# Design review of a minibinder against an archaeal DUF1805 domain-containing protein

The binder covered a largely hydrophobic surface of its target, an archaeal DUF1805 domain-containing protein. This surface ran from the N-terminus across several strands and their adjoining loops to a neighbouring helix. All structures and outcomes here were inferred from computational predictions, and none was measured.

Target sequence: MLIEQIPLENGCALCLRFEMQKYPLLVIRAEKGFLMCGYLNVSAAETLGDTAAKVKGVQSFEDMLKAPVVEVTKFAEELGIEVGITGREALEKMF

Starting binder, 88 residues: ISATAKLAILLSRIANGEPMTPEEVEAELKRIYDEHIRENGAAVIEWEVLKELVRQFHDDAKAGMSLRKLREAAGLIMEIILRPPKHQ

Predicted structure:
Amino acid sequence: MLIEQIPLENGCALCLRFEMQKYPLLVIRAEKGFLMCGYLNVSAAETLGDTAAKVKGVQSFEDMLKAPVVEVTKFAEELGIEVGITGREALEKMF
Amino acid sequence: ISATAKLAILLSRIANGEPMTPEEVEAELKRIYDEHIRENGAAVIEWEVLKELVRQFHDDAKAGMSLRKLREAAGLIMEIILRPPKHQ
């Protein structure tokens, strides 16, 4: 597994990578929430009260930051995080 | 003691190099995962995916990954993957 910290405009994010058979499992945690890949379930995250956004088809942390958000939890919406913004823009709103 | 707290203990034991077999780790992790589902009604990750994540964490700990990195990864696993609901 790989773990890195990346500086963003509004804070520092913790990035976690696990190798899987096809796509890696990627997660980037900010202060108030996190950006997830396709291995994680947004509906379950919302049920659990998470501030979360999801991107798909990503193979690196850089891909995560550039990809459009395709799903959000209700709590992410309360921070102004909308489907269609980039993963980077979503993370910047989670600080 | 919550499923999240039990996961924290398990990951800490692995990170600190306590001797555990892969089978012991998987068995304890399964108990924790099933408890999480019972208590919370949902998990953000499928069992087979979580099993592989913790297997890799265990392998990296045995391979000598730094304790700082293991603790950061453990925190993220607990905080995102098997945490109790933030709202009641």

The binder's third helix lay against target Met1, Phe18, Met20, Leu25 and Tyr39. Its fourth helix crossed the strands at target Ile3, Leu14, Leu16, Val27, Arg29 and Phe34. The loop after its second helix met the target around Asn41 and Ala44, and its tail reached target Leu48.

Each trial was compared with the parent sequence, meaning the best design up to that point. Residues belong to the binder unless marked as the target's.

Trial 1. Applied to the starting binder, Ile77→Tyr was predicted to be detrimental to binding. Both side chains rested against target Phe18 from the fourth helix, so the contacts alone did not explain the loss. A larger ring with a polar hydroxyl may have suited this hydrophobic spot less well than isoleucine. Ile77 was retained.

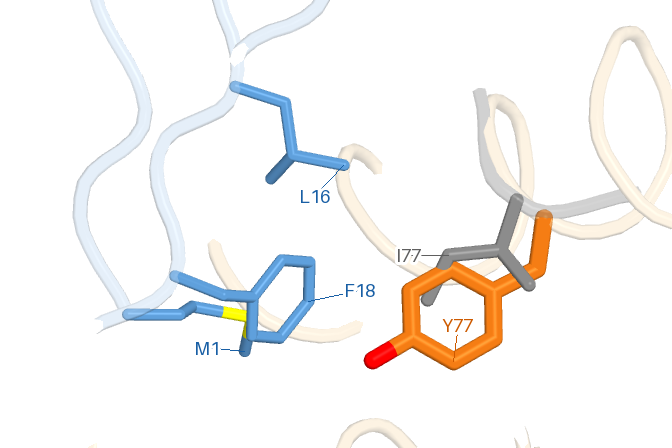
Ile77→Tyr beside target Met1, Leu16 and Phe18, with the old side chain in gray, the new one in orange and target residues in blue. Here and below, any dashes link polar atoms that lie close in one sampled model; only those that persist from model to model count as bonds in the text.

Trial 2. With His36→Tyr and Lys62→Arg, predicted affinity stayed about level with the parent sequence. Position 36, in the second helix, only grazed target Leu48 in either form, and position 62, in the third, had no consistent partner. Pro85 and Lys86 lost their hold on target Leu48, while Arg83 gained a hydrogen bond to its backbone, perhaps in compensation. Neither change was kept.

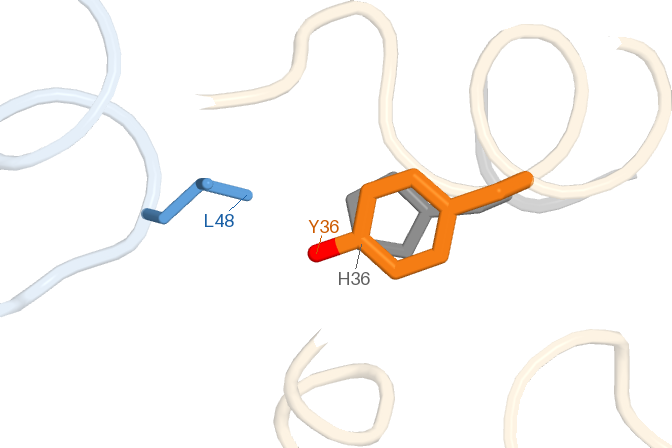
His36→Tyr beside target Leu48.

Trial 3. The variant carrying Val49→Pro, Glu72→Ala and His87→Asn showed essentially no change in computed affinity. Proline preserved the third helix's contact with target Tyr39. Ala72, in the fourth helix, gave up a hydrogen bond to target Gln5 and most of the contact with target Ile3, while Asn87 in the tail let go of target Gly49 and Phe75. Elsewhere, Gln56 settled against target Glu19 and Leu53 left target Leu25. The lost interactions appeared dispensable in this combination, and the parent sequence stood.

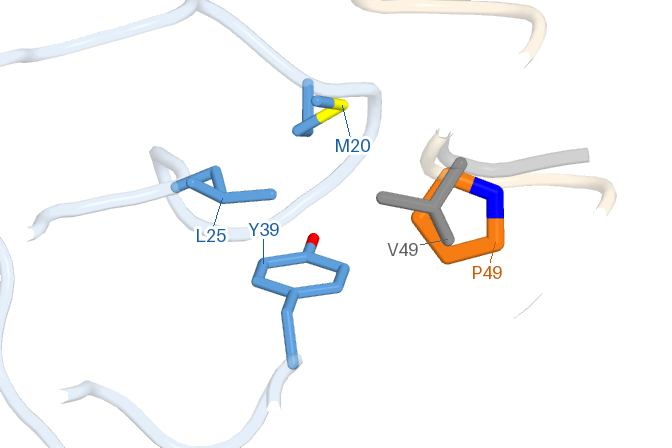
Val49→Pro with target Met20, Leu25 and Tyr39.

Trial 4. Given Asn40→Met, Lys69→Arg and Ile80→Gln, the binder was expected to bind far less readily. In the parent sequence, Asn40 of the second helix touched target Leu48. On the fourth helix, Lys69 met target Ile3 and Ile80 sat against target Val27, Arg29 and Phe34. The variant could not be placed reliably and was dropped. A polar amide on the mostly hydrophobic patch beneath position 80 was one plausible cause, but the changes were not separated.

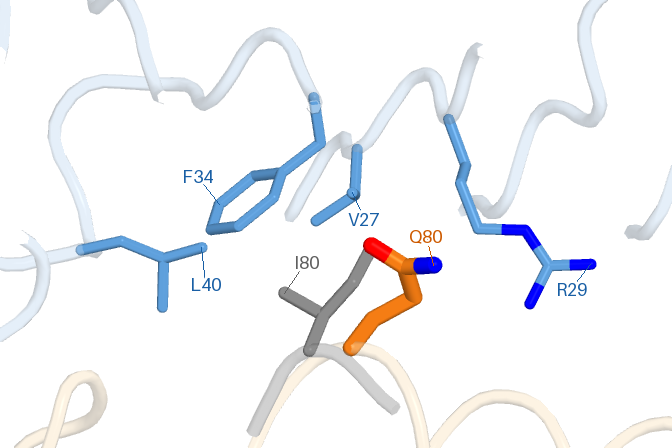
Ile80→Gln with target Val27, Arg29, Phe34 and Leu40.

Trial 5. Together, Ile45→Gln, Leu70→Ala and Ile80→Met were predicted to be highly detrimental to binding. Loop residue Ile45 had leaned on target Leu40, whereas Leu70 in the fourth helix had only brushed target Met1. No dependable model of the new complex emerged. Added polarity at 45, lost bulk at 70 or a more flexible side chain at 80 could each have contributed, and all were discarded.

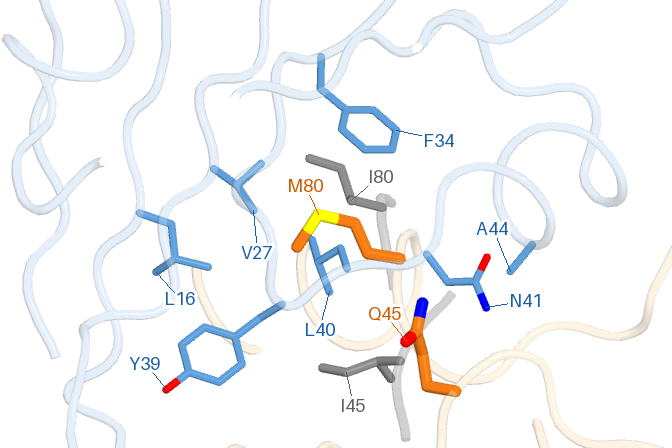
Ile80→Met and Ile45→Gln with target Leu16, Val27, Phe34, Tyr39, Leu40, Asn41 and Ala44.

Trial 6. The Leu53→Ala variant's predicted affinity rose far above that of the parent sequence. From the third helix, leucine had reached target Phe18, Met20 and Leu25, while alanine touched only Phe18. Val49 now met target Met20 and Gln56 lay against target Glu19, although Glu72 left target Ile3. Removing an awkwardly fitting branched side chain probably let the helix seat better. This variant became the parent sequence.

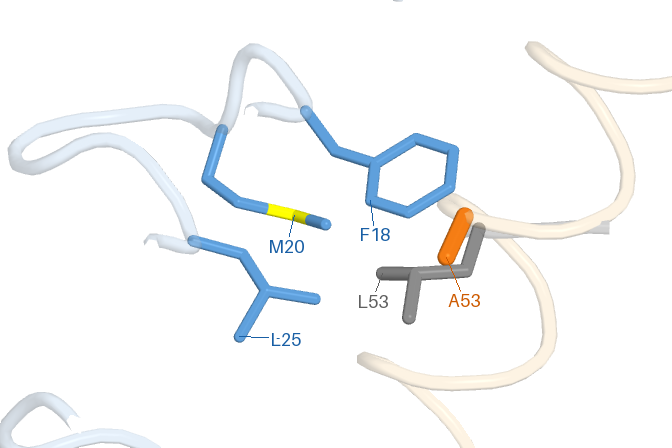
Leu53→Ala with target Phe18, Met20 and Leu25.

Trial 7. Modelled against the target, Ala53→Met with Asp59→Glu and Glu72→Asp gave about the same affinity. Met53 touched target Leu25 as well as Phe18, position 59 had no steady partner, and position 72 stayed on target Leu14. Leu76 gained target Val27, but the new Val49 and Gln56 contacts from trial 6 disappeared, as did that of Ile45 with target Leu40. Apparent tolerance of flexible, unbranched methionine suggested that shape mattered at 53 more than size alone. The changes were not adopted.

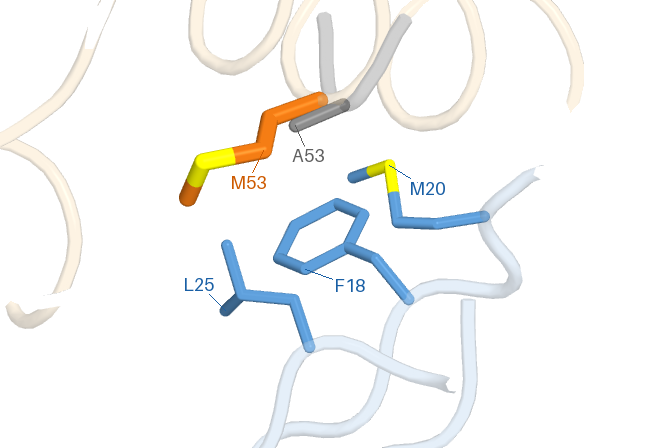
Ala53→Met with target Phe18, Met20 and Leu25.

Trial 8. With Ala73→Arg, the binder was predicted to engage the target much less readily. Alanine on the fourth helix had fitted against target Met1, and the variant had no well-defined binding position. There was probably no room for a long, charged side chain so close to the target's N-terminus. Ala73 stayed.

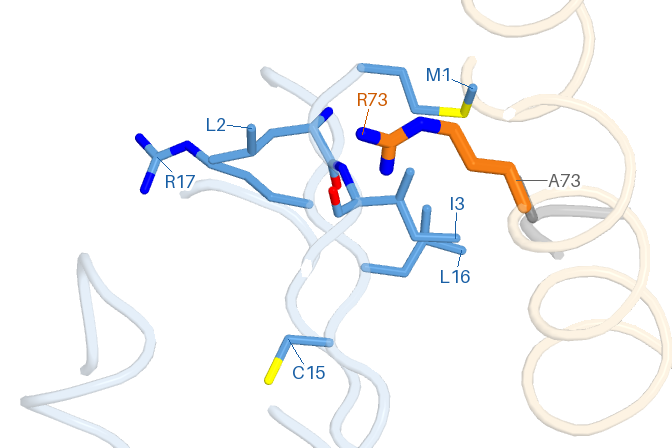
Ala73→Arg, overlaid on the parent sequence's pose, with target Met1, Leu2, Ile3, Cys15, Leu16 and Arg17.

Trial 9. Applied to the loop after the second helix, Ala42→Val and Ala43→Ile were predicted to benefit binding. Ala42 had only skimmed target Ala44 and Leu48, whereas valine nestled against both and also reached target Thr47. Position 43 remained at the margin of target Asn41 and Ala44. Fuller hydrophobic packing against the target helix made Val42 the likelier contributor, though this trial alone could not establish that. Both changes were carried forward.

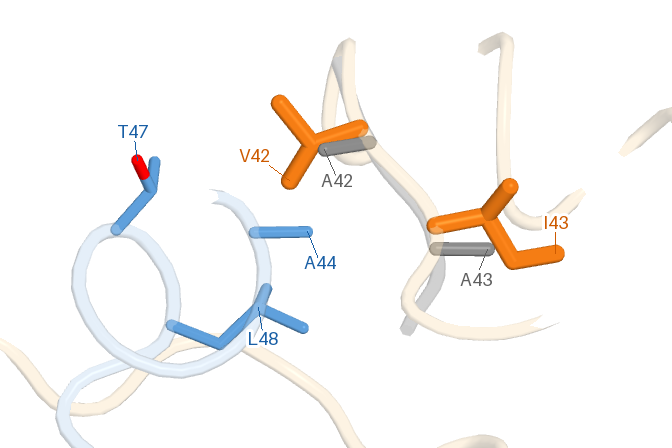
Ala42→Val and Ala43→Ile with target Ala44, Thr47 and Leu48.

Trial 10. The Ile43→Ala variant's computed affinity stayed roughly level with the parent sequence. Alanine, like isoleucine, made only glancing contact with target Ala44, and elsewhere Ile80 picked up target Arg29. Since this reversal left Val42 in place, it pointed to valine as the source of the preceding gain. The parent sequence kept Ile43.

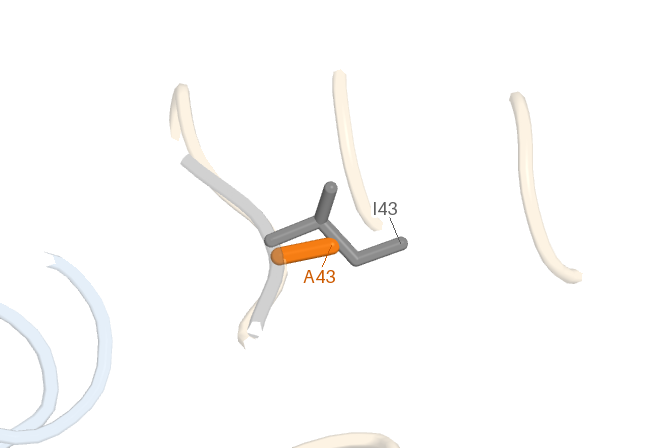
Ile43→Ala, with no target residue near enough to be drawn.

Trial 11. Variant Ile80→Arg showed a large loss in predicted affinity. Isoleucine had covered target Val27 and Phe34, and with arginine the binder's placement became uncertain. The change probably put a charge onto hydrophobic strand residues, close to the like charge of target Arg29. Unlike trials 4 and 5, this one tied the loss to position 80 alone. Ile80 was retained.

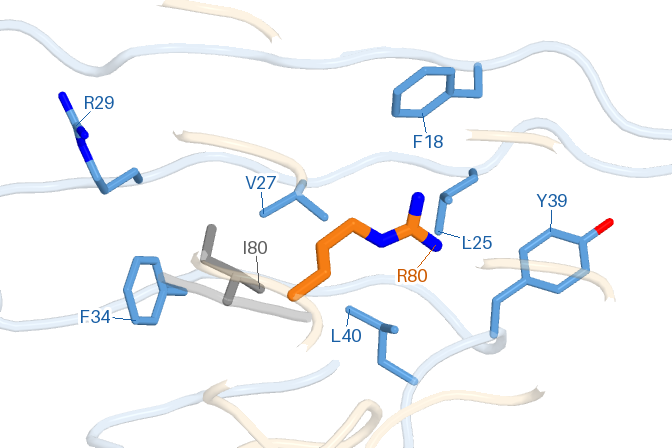
Ile80→Arg, overlaid on the parent sequence's pose, with target Phe18, Leu25, Val27, Arg29, Phe34, Tyr39 and Leu40.

Trial 12. Carrying Gln56→Glu, the binder was expected to bind less readily. Glutamine in the third helix had lain against target Phe18 and Glu19 and hydrogen-bonded to the latter's backbone. Glutamate kept those contacts and added hydrogen bonds to the backbone of target Met1 and Met20, while Glu52 reached target Gln21. However, it also brought a negative charge close to target Glu19, and that repulsion plausibly outweighed the added bonds. Gln56 stayed.

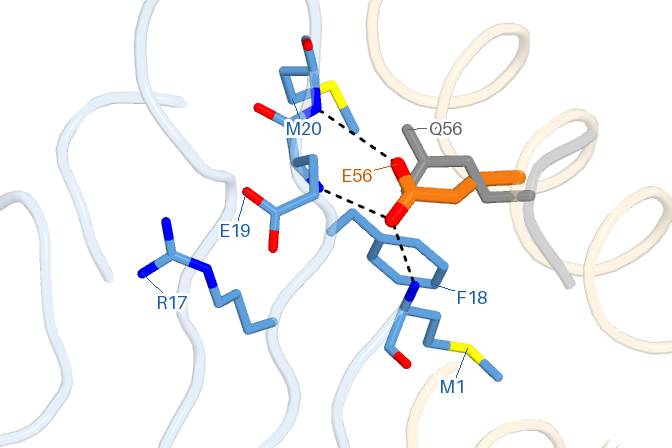
Gln56→Glu with target Met1, Arg17, Phe18, Glu19 and Met20.

Trial 13. On its own, Asn40→Ile was predicted to be strongly detrimental to binding. Asparagine had rested on target Leu48, which isoleucine scarcely reached. That difference hardly explained so large a loss. A β-branched residue near the end of the second helix may have disturbed the turn into the loop bearing Val42 and Val44. The change was rejected.

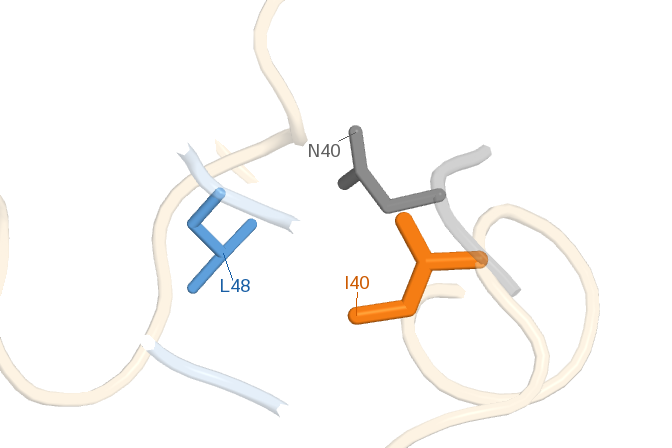
Asn40→Ile beside target Leu48.

Trial 14. With Phe57→Leu and Leu76→Tyr, modelled affinity sank far below that of the parent sequence. Phe57 in the third helix had covered target Met1, and Leu76 in the fourth had lain across target Leu14, Leu16 and Arg29. No trustworthy bound arrangement was found. Tyrosine may have crowded the strands, or leucine may have left target Met1 poorly covered. Neither change was kept.

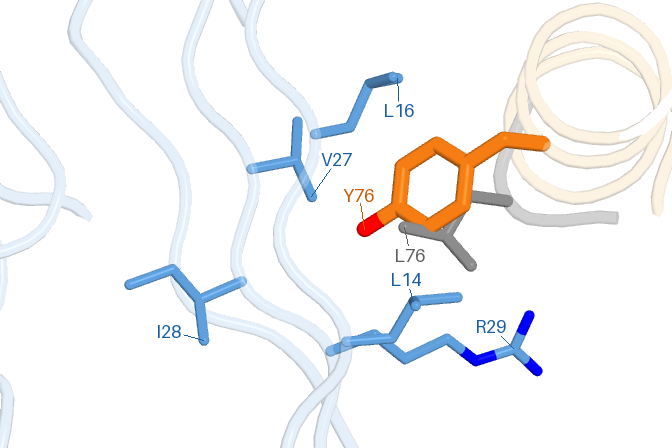
Leu76→Tyr with target Leu14, Leu16, Val27, Ile28 and Arg29.

Trial 15. Variant Val44→Ile with Glu52→Ile showed no appreciable change in predicted affinity. Loop position 44 kept its main-chain hydrogen bond with target Asn41 and its contact with target Ala45, while trading target Ala44 for Phe34 and Leu40. Position 52, in the third helix, stayed on target Met20. Leu76 gained target Val27 and Ile80 gained target Arg29. The extra hydrophobic surface brought no evident net benefit, and the parent sequence stood.

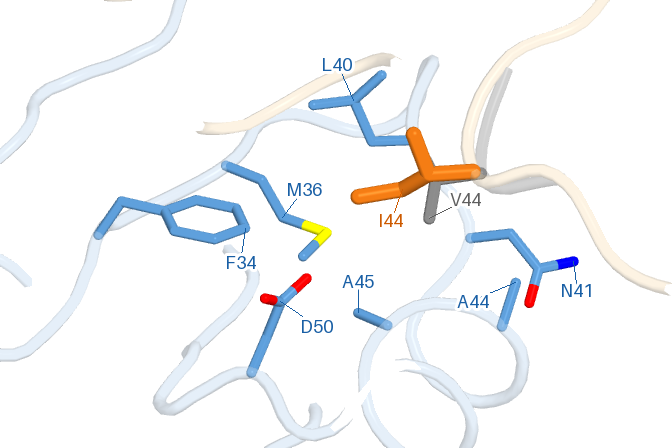
Val44→Ile with target Phe34, Met36, Leu40, Asn41, Ala44, Ala45 and Asp50.

Trial 16. Given Ile43→Ala and Ala53→Val, the binder was predicted to bind less readily. Position 43 remained peripheral, and the same change had been neutral in trial 10, which implicated Val53. Valine still touched target Phe18, but Val49 lost target Met20 and Gln56 no longer lay against target Glu19. Those contacts had also vanished without net cost in trial 7, so they were an incomplete explanation. A poor fit for branched side chains was consistent with everything tried at 53. Both changes were dropped.

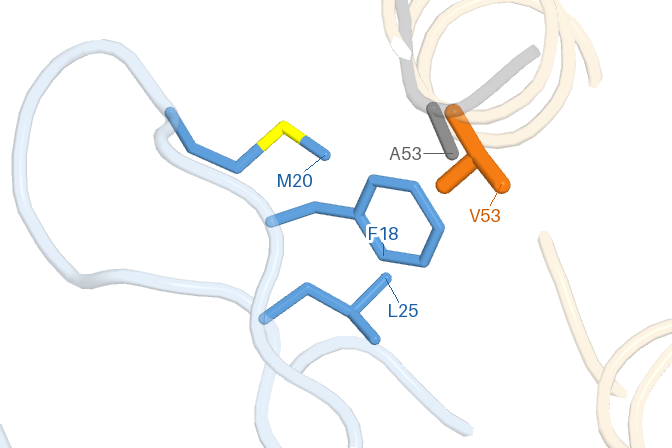
Ala53→Val with target Phe18, Met20 and Leu25.

Trial 17. Applied to the fourth helix, Lys69→Arg, Leu76→Phe and Ile77→Val were predicted to weaken binding. Phe76 kept leucine's partners and added target Cys15, Val27 and Ile28, while Val77 stayed on target Phe18 and Ile80 gained target Arg29. However, Arg69 nearly lost target Ile3, and Glu72 left target Leu14. The bulky ring may have lifted the earlier part of the helix, although no single change could be blamed. None was carried forward.

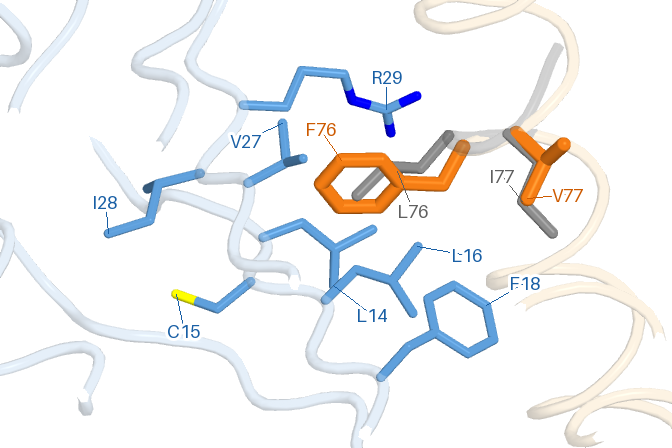
Leu76→Phe and Ile77→Val with target Leu14, Cys15, Leu16, Phe18, Val27, Ile28 and Arg29.

Trial 18. With Glu52→Arg, Glu72→Leu and Arg83→Pro, predicted affinity rose above that of the parent sequence. Arg52 kept target Met20 and extended to target Gln21. Leu72 offered target Leu14 a hydrophobic partner in place of an acidic one. Pro83, in the tail, only brushed target Leu48 and Asp50, but Lys86 took over the salt bridge that Arg83 had made with the latter. Ile80 also gained target Arg29. Better matching at target Leu14 was a plausible contributor, though the changes were not isolated. All were kept.

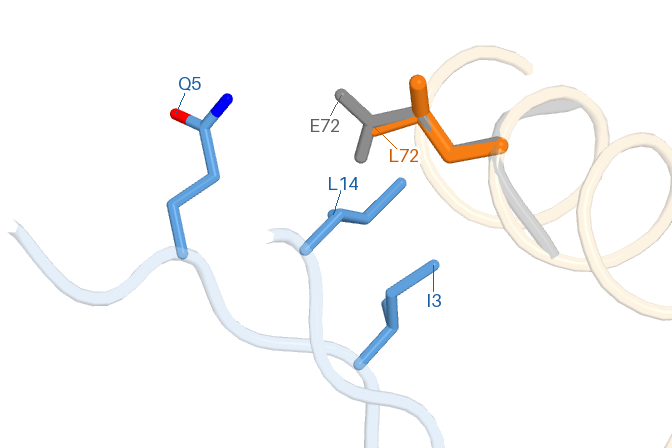
Glu72→Leu with target Ile3, Gln5 and Leu14.

The trial 18 variant ranked best overall, with a confidently modelled interface and predicted binding far better than that of the starting binder. It carried Ala42→Val, Ala43→Ile, Glu52→Arg, Leu53→Ala, Glu72→Leu and Arg83→Pro.

Final sequence: ISATAKLAILLSRIANGEPMTPEEVEAELKRIYDEHIRENGVIVIEWEVLKRAVRQFHDDAKAGMSLRKLRLAAGLIMEIILPPPKHQ

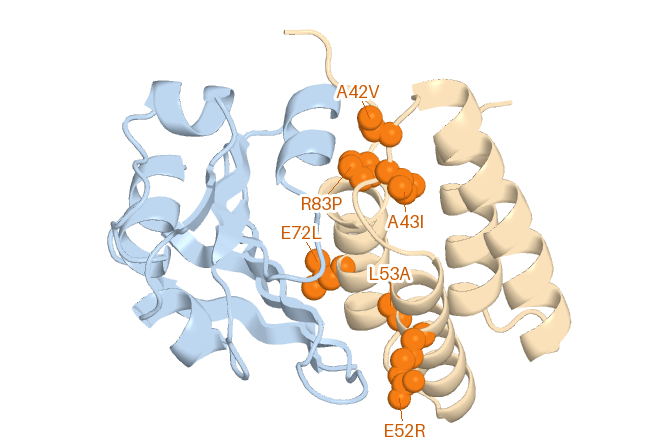
The whole final complex, with the target in pale blue, the binder in pale orange and side chains that differ from the start as orange spheres.

Across the target's strands, the predictions favored aliphatic side chains on the fourth helix: Ile80 on target Val27 and Phe34, Ile77 on target Phe18, and Leu76 on target Leu14 and Leu16. Leu72 extended that surface in the best design, and Glu79 paired with target Arg29. A small residue, Ala73, suited the approach to target Met1, alongside Phe57, Asp60 and Met65. On the third helix, the preference was for alanine at 53 facing target Phe18 and neutral glutamine at 56 beside target Glu19. At the target helix, it was for Asn40 and a modest hydrophobic residue, valine, at 42. Main-chain hydrogen bonds from Val44 to target Asn41 and from Lys86 to target Leu48 completed that edge, while positions 43, 44 and 52 accepted different side chains.

The predictions argued against arginine at 73 or 80, tyrosine at 77, isoleucine at 40, glutamate at 56, and branched leucine or valine at 53. Aromatic residues at 76 were also suspect, though they were tried only alongside other changes. On this surface, predicted binding followed the fit of shape and charge more closely than it followed added contact.